# Substitutions in a nanobody designed against YhcF

The target is the GntR-family DNA-binding transcriptional regulator YhcF from Tissierellia.

Target sequence: MDFNEDRPIFLQLAEIFIHELVSGQIKKSEKLPSVREIAKTYKVNPNTVARSIDELVGTGLFEVKRGMGTYVIDDEAIIKEKRRSYIKKRIKTTLEEFENLGIDKSEFINLIMENNNGDNSDSR

Starting nanobody, numbered sequentially rather than by an antibody scheme: EVQLVESGGGLVQPGGSLRLSCAASGFLFDFFSMSWVRQAPGKGLEWVSYINYDGDDTNYADSVKGRFTISRDNSKNTLYLQMNSLRAEDTASYYCARHLNRGGRLDVWGQGTLVTVSS

Structure prediction before any mutation:
Amino acid sequence: MDFNEDRPIFLQLAEIFIHELVSGQIKKSEKLPSVREIAKTYKVNPNTVARSIDELVGTGLFEVKRGMGTYVIDDEAIIKEKRRSYIKKRIKTTLEEFENLGIDKSEFINLIMENNNGDNSDSR
Amino acid sequence: EVQLVESGGGLVQPGGSLRLSCAASGFLFDFFSMSWVRQAPGKGLEWVSYINYDGDDTNYADSVKGRFTISRDNSKNTLYLQMNSLRAEDTASYYCARHLNRGGRLDVWGQGTLVTVSS
Repeated sequence: MDFNEDRPIFLQLAEIFIHELVSGQIKKSEKLPSVREIAKTYKVNPNTVARSIDELVGTGLFEVKRGMGTYVIDDEAIIKEKRRSYIKKRIKTTLEEFENLGIDKSEFINLIMENNNGDNSDSR
Repeated sequence: EVQLVESGGGLVQPGGSLRLSCAASGFLFDFFSMSWVRQAPGKGLEWVSYINYDGDDTNYADSVKGRFTISRDNSKNTLYLQMNSLRAEDTASYYCARHLNRGGRLDVWGQGTLVTVSS
């Protein structure tokens, strides 16, 4: 795993687990690997992993169960709410990128609708 | 590192408006609730407003309800405070602060931006 040098490693590691939760790769009540296992997998210092876990717990999406490890919270409604918020942020960022290319929101939506209607894939 | 940087303060007449901004970096901004807190000269800290991580739950101190609006843009990692109908009593340094998890303690603060409401 290659980390971006412009951002703290512990933050990038936390984002990996956020992405896994948002994408559904990990689910409510699921246990994360141990600090030691994460440090080995991503080749980072255990202290960096501990800082990442502190960040994840700070989000309210993860919790430490004493003597058992770190878990995704057992509240599907909160997870769905945070997933929706994360996706809306990605959509807004993407729209801004296309706006910088001269493609406004209405044009972008129209282009999406053209692809979803299968306009060119069937005629090839 | 975790940083919060406020801007937009200044001198304004009573009844005027200002918009404060708080640029956040070094943390997962869109996963944390945020507050504005102010400190009038020679006085203690006064909580002003709260917004949850996605912006759909807000709360205000009674002294600012109906005049101030908190908002956030998670795509720009920025927190805002729109201040309308300003009064002399609103003169203060305004700080943005991050809430630690759902339990609510404020753990990271900006350096503040000064708002002066004066004729």

All structures and changes in binding described here are computed predictions, not measurements.

## F31T, R98K and N101L

Following F31T, R98K and N101L, the complex shows impaired predicted binding. In the starting binder, F31 of CDR1 lies against target I18, T59, L61, K82 and Y86. In CDR3, R98 forms a salt bridge with target E55, and the N101 backbone hydrogen-bonds to target G58. The mutant cannot be placed reliably, so lost hydrophobic contact is only one possible cause. The starting design remains the parent sequence.

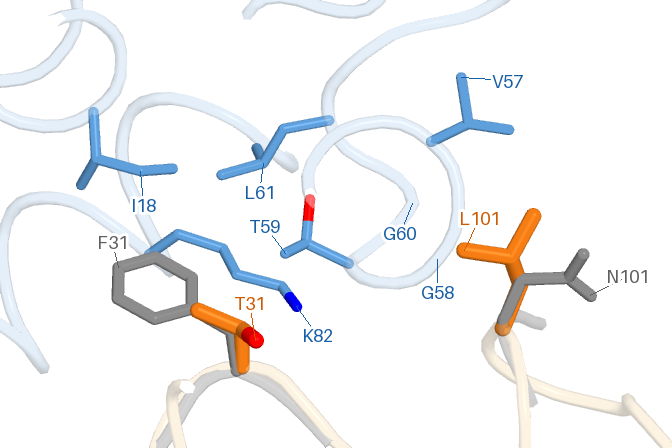
F31T and N101L overlaid on the parent pose near target I18, G58, T59 and K82, with old side chains gray, new ones orange and target residues blue. Dashes in these pictures mark polar contacts in a single prediction; the description keeps to bonds found in a majority of the models.

## F27I, Y53K and R102K

Together, F27I, Y53K and R102K are expected to weaken binding. Binder F27 and R102 only graze the target, whereas Y53 of CDR2 hydrogen-bonds to target E81 and rests against K82. A lysine here might be repelled by target K82, but no dependable model of the mutant complex is available to support this.

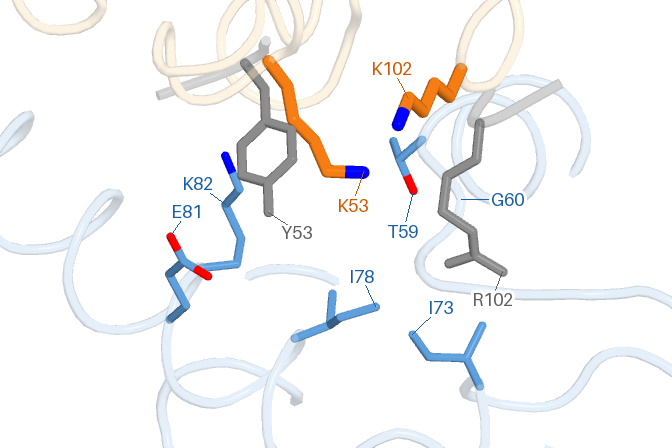
Y53K and R102K beside target G60, I78, E81 and K82.

## L28V, N52D and R102K

After L28V, N52D and R102K, the binder is predicted to hold the target more loosely than the parent sequence does. Binder L28 in CDR1 contacts target L11, E15 and E55, while N52 in CDR2 brushes target E81. Valine has less reach, and aspartate brings negative charge near a glutamate. Either could matter, though the mutant's placement is uncertain.

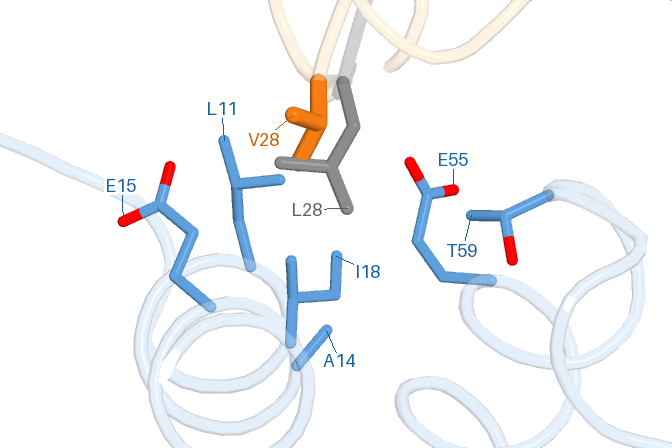
L28V among target L11, A14, E15, I18 and E55.

## L28P and F32H

With L28P and F32H, the modelled complex shows impaired binding. In the parent sequence, the L28 backbone hydrogen-bonds to target E55, and F32 covers target E55, G58 and T59. Proline lacks a backbone amide hydrogen and histidine is more polar than phenylalanine, so both sites may suffer. The new contacts cannot be assigned.

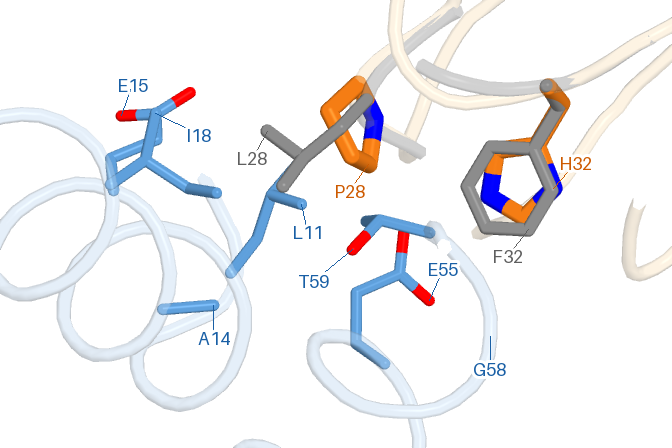
L28P and F32H overlaid on the parent pose near target L11, E15, E55, G58 and T59.

## F31L and F32W

The pair F31L and F32W is expected to improve binding. Binder L31 keeps target I18 and T59 and the backbone hydrogen bond to K82, but gives up packing against L61, K82 and Y86. Binder W32 preserves the phenylalanine's contacts and adds a hydrogen bond to target E55. An aromatic donor plausibly suits this acidic site, although neither substitution is tested alone. Both enter the parent sequence.

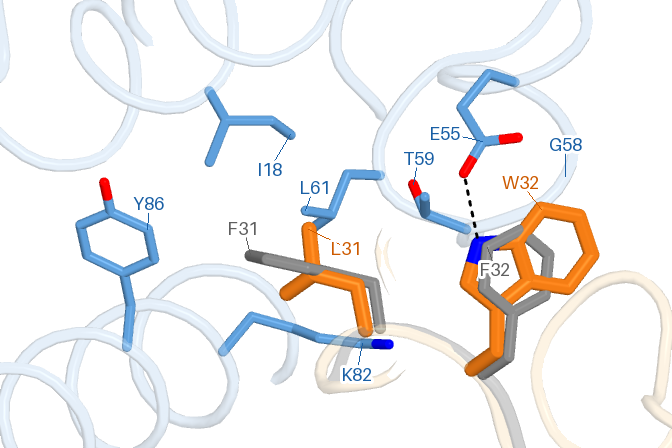
F31L and F32W with target I18, E55, G58, T59 and K82.

## D30P and R98I

After D30P and R98I, the binder's predicted hold is far looser than that of the parent sequence. The substitutions remove the charges that pair binder D30 with target K89 and binder R98 with target E55. Losing these salt bridges is a plausible cause, but the mutant has no well-defined position on the target.

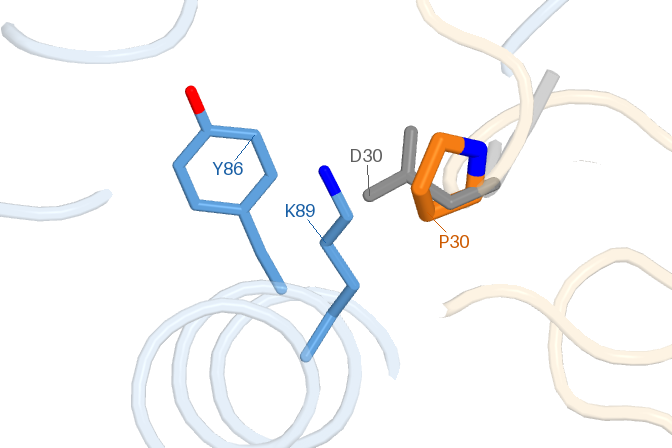
D30P next to target Y86 and K89.

## D30T, L31I and Y53I

Following D30T, L31I and Y53I, computed binding is severely impaired. Binder T30 cannot form the salt bridge to target K89, and I53 lacks the tyrosine ring that lies along target E81, K82 and S85. Binder I31, branched nearer the backbone, may fit target I18 and T59 less well. Without a reliable bound structure, these remain inferences.

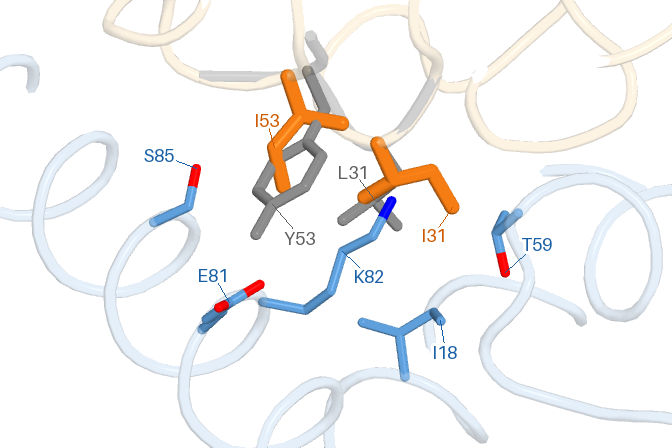
L31I and Y53I overlaid on the parent pose near target I18, T59, E81, K82 and S85.

## G26W and W32K

Combining G26W and W32K is expected to weaken binding greatly. Binder G26 only skims target F10 and L11, and tryptophan adds considerable bulk there. Binder K32 could in principle pair with target E55, but sacrifices the ring covering target G58 and T59. The mutant's docking is too uncertain to separate these effects.

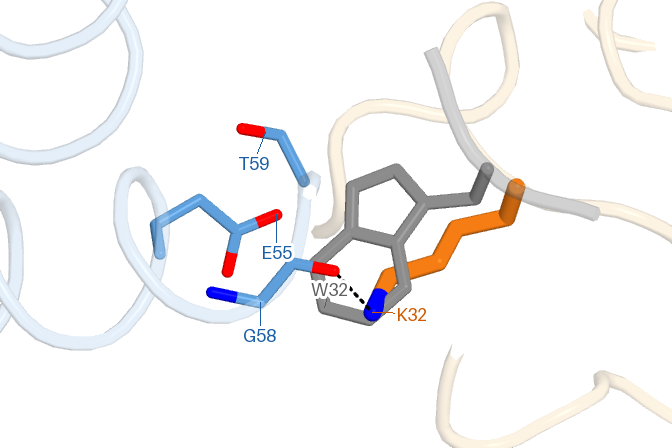
W32K beside target E55, G58 and T59.

## L28V

With L28V alone, the binder is predicted to grip the target far more loosely than the parent sequence does. Leucine spans target L11, E15 and E55, whereas the valine mutant yields no trustworthy arrangement. Because both residues are hydrophobic, this single substitution suggests that length or shape matters at binder position 28.

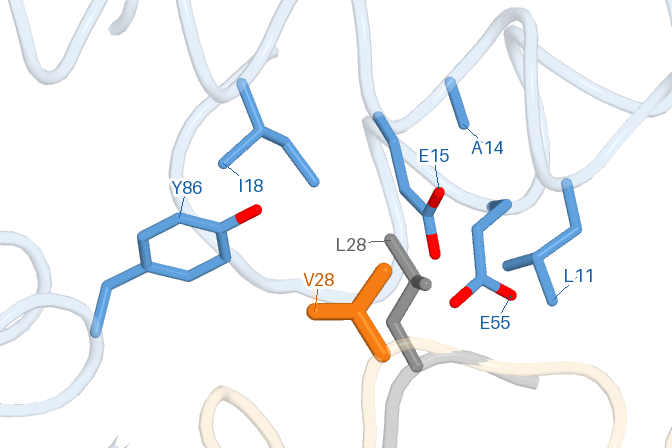
L28V with target L11, A14, E15, I18, E55 and Y86.

## D30E

Following D30E, the complex shows greatly improved predicted binding. Aspartate pairs only with target K89, while glutamate forms salt bridges with target K89 and R90, lies against Y86 and makes a backbone hydrogen bond to S85. The extra methylene probably lets the carboxylate reach further into this basic patch.

Elsewhere, binder framework residues S75 and K76 engage target E96, and binder L31 settles against target K82. Binder L28 and W32 lose their hydrogen bonds to target E55, which suggests that these bonds are dispensable. D30E is carried forward.

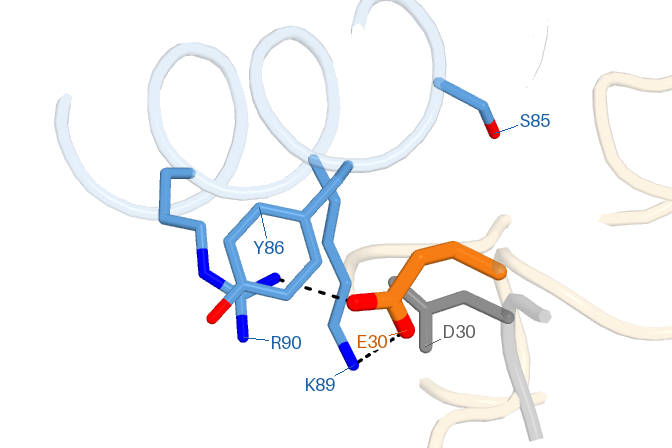
D30E among target S85, Y86, K89 and R90.

## G26D, E30D and R102T

The set G26D, E30D and R102T is expected to weaken binding. Binder D30 keeps target K89 but loses Y86 and R90, and T102 gives up the arginine's contact with target I78. Binder D26 newly meets target P8 and the hydrogen bonds to target E55 return, apparently without compensating. Given the preceding mutant, the shorter acid at position 30 is a likely contributor.

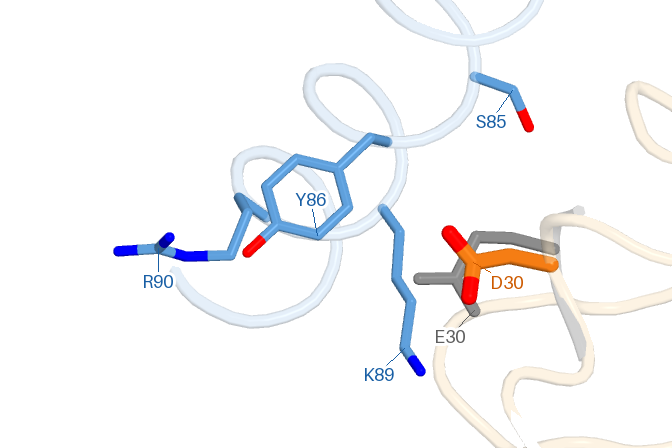
E30D facing target S85, Y86, K89 and R90.

## Y53F and N101G

After Y53F and N101G, the modelled binder holds the target more tightly than the parent sequence does. Binder F53 loses the hydrogen bond to target E81 but still rests along E81, K82 and S85. Binder G101 retains the main-chain hydrogen bond with target G58, which needs no side chain. The contacts do not explain the gain. Both substitutions join the parent sequence.

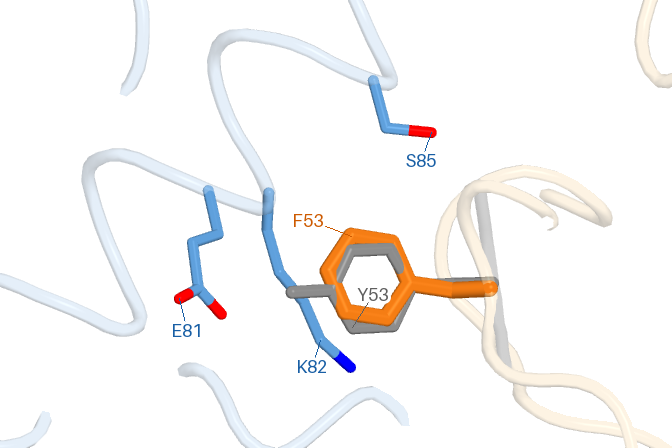
Y53F against target E81, K82 and S85.

## F53L and R102V

With F53L and R102V, computed binding is impaired. Binder L53 still contacts target E81, K82 and S85, and V102 still meets target I78. Elsewhere, binder D54 gains a hydrogen bond to target S85, while L28 loses target I18. A flat ring may cover this helix better than leucine does, but the contacts give no clear cause.

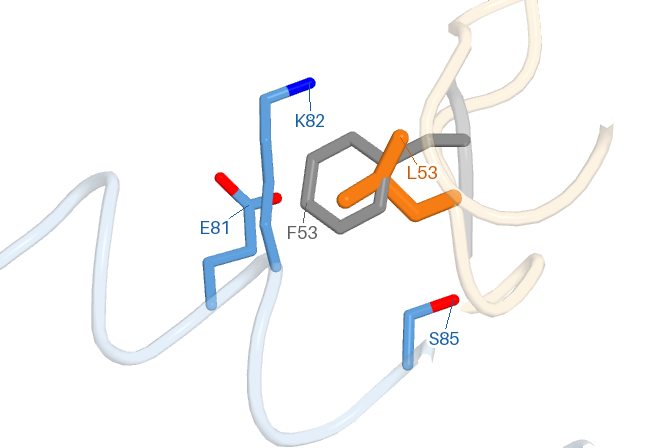
F53L alongside target E81, K82 and S85.

## E30D and F53Y

The reversions E30D and F53Y are expected to weaken binding sharply. Binder D30 again loses target Y86 and R90, and here also the backbone hydrogen bond to S85. Binder Y53 regains its hydrogen bond to target E81, as do L28 and W32 to target E55. These restored bonds appear to be worth less than the glutamate's reach.

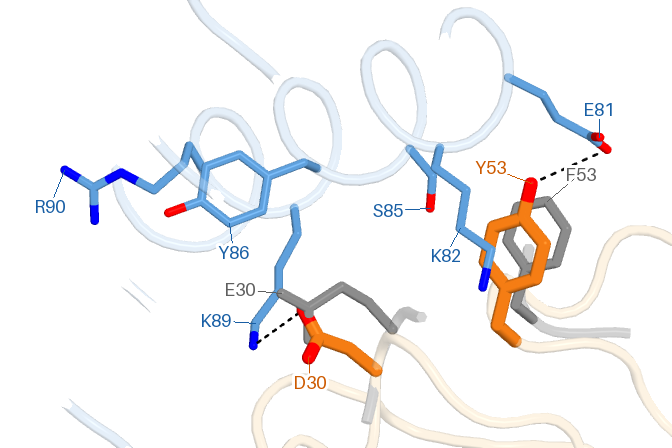
F53Y and E30D with target E81, K82, S85, Y86, K89 and R90.

## L28F, W32Y and L100N

After L28F, W32Y and L100N, the binder's predicted hold is tighter than that of the parent sequence. Binder F28 keeps target L11, E15 and I18 and extends to A14 and E55. Binder Y32 still covers target G58 and T59, adding hydrogen bonds to the E55 side chain and the backbone of E55 and T59. Binder position 100 remains peripheral, and L31 loses target I18.

A larger hydrophobic surface and a well-placed hydroxyl may both help, though their shares are unresolved. All three substitutions are carried forward.

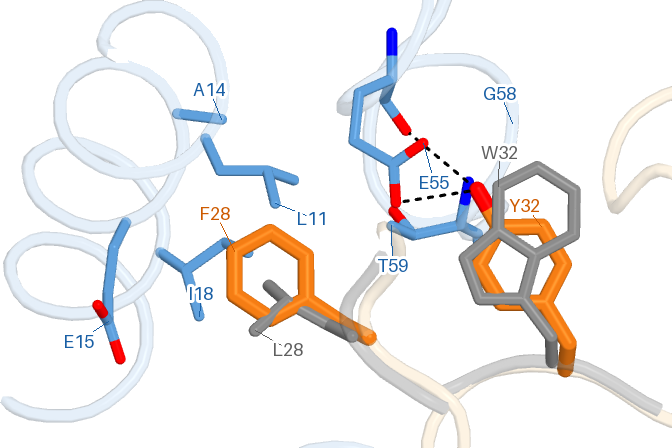
L28F and W32Y among target L11, A14, E15, I18, E55, G58 and T59.

## N100D

Following N100D, the complex shows essentially unchanged predicted binding. Either side chain in this CDR3 position only brushes target G58, which may be why the added charge matters little. Binder N74 gains contact with target K89 without evident benefit. The parent sequence keeps N100.

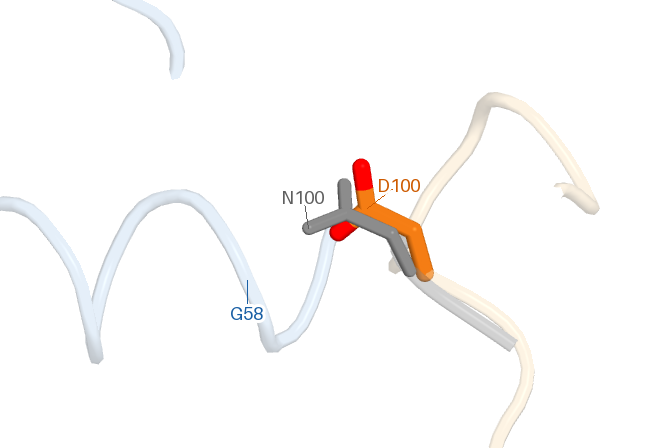
N100D near target G58.

## F27M and Y32D

Together, F27M and Y32D are expected to weaken binding. Binder M27, like phenylalanine, makes only glancing contact with target L11 and E55. Binder D32 loses the tyrosine's packing and hydrogen bonds and sets a negative charge near target E55, making it the likelier cause. Neither substitution is kept.

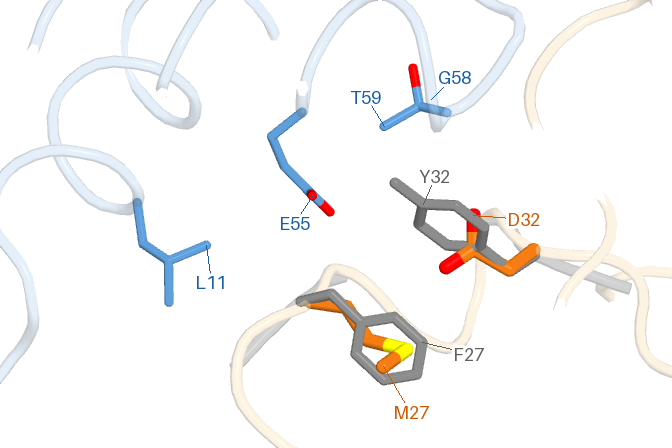
Y32D and F27M beside target L11, E55, G58 and T59.

## Final design and target preferences

The best design carries L28F, D30E, F31L, F32Y, Y53F, L100N and N101G. It has a confidently modelled interface and is predicted to bind far better than the starting nanobody.

Final sequence: EVQLVESGGGLVQPGGSLRLSCAASGFFFELYSMSWVRQAPGKGLEWVSYINFDGDDTNYADSVKGRFTISRDNSKNTLYLQMNSLRAEDTASYYCARHNGRGGRLDVWGQGTLVTVSS

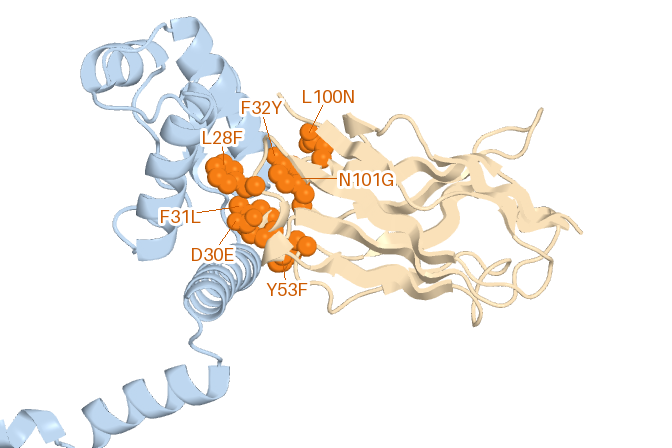
The whole final complex, with the target pale blue, the binder pale orange and side chains that differ from the start as orange spheres.

The predictions favor an interface centered on CDR1. The firmest evidence, from single substitutions, supports glutamate at binder position 30, reaching target K89 and R90, and a hydrophobe larger than valine at position 28, against the target helix bearing L11 and I18. Combined substitutions point to phenylalanine at 28, leucine at 31 against target T59, K82 and Y86, tyrosine at 32 beside target E55, and phenylalanine at 53 along target E81, K82 and S85.

Around this core, binder D54, D73 and K76 pair with target K88, K92 and E96, respectively, although these positions are not varied. Glycine suffices at binder position 101, where the backbone makes the contact.

The predictions disfavor valine at binder position 28 and a shorter acid at 30. With less certainty, they also disfavor proline at either site, β-branched residues at 31, histidine or a charged residue at 32, a nonaromatic residue at 53, and replacement of R98.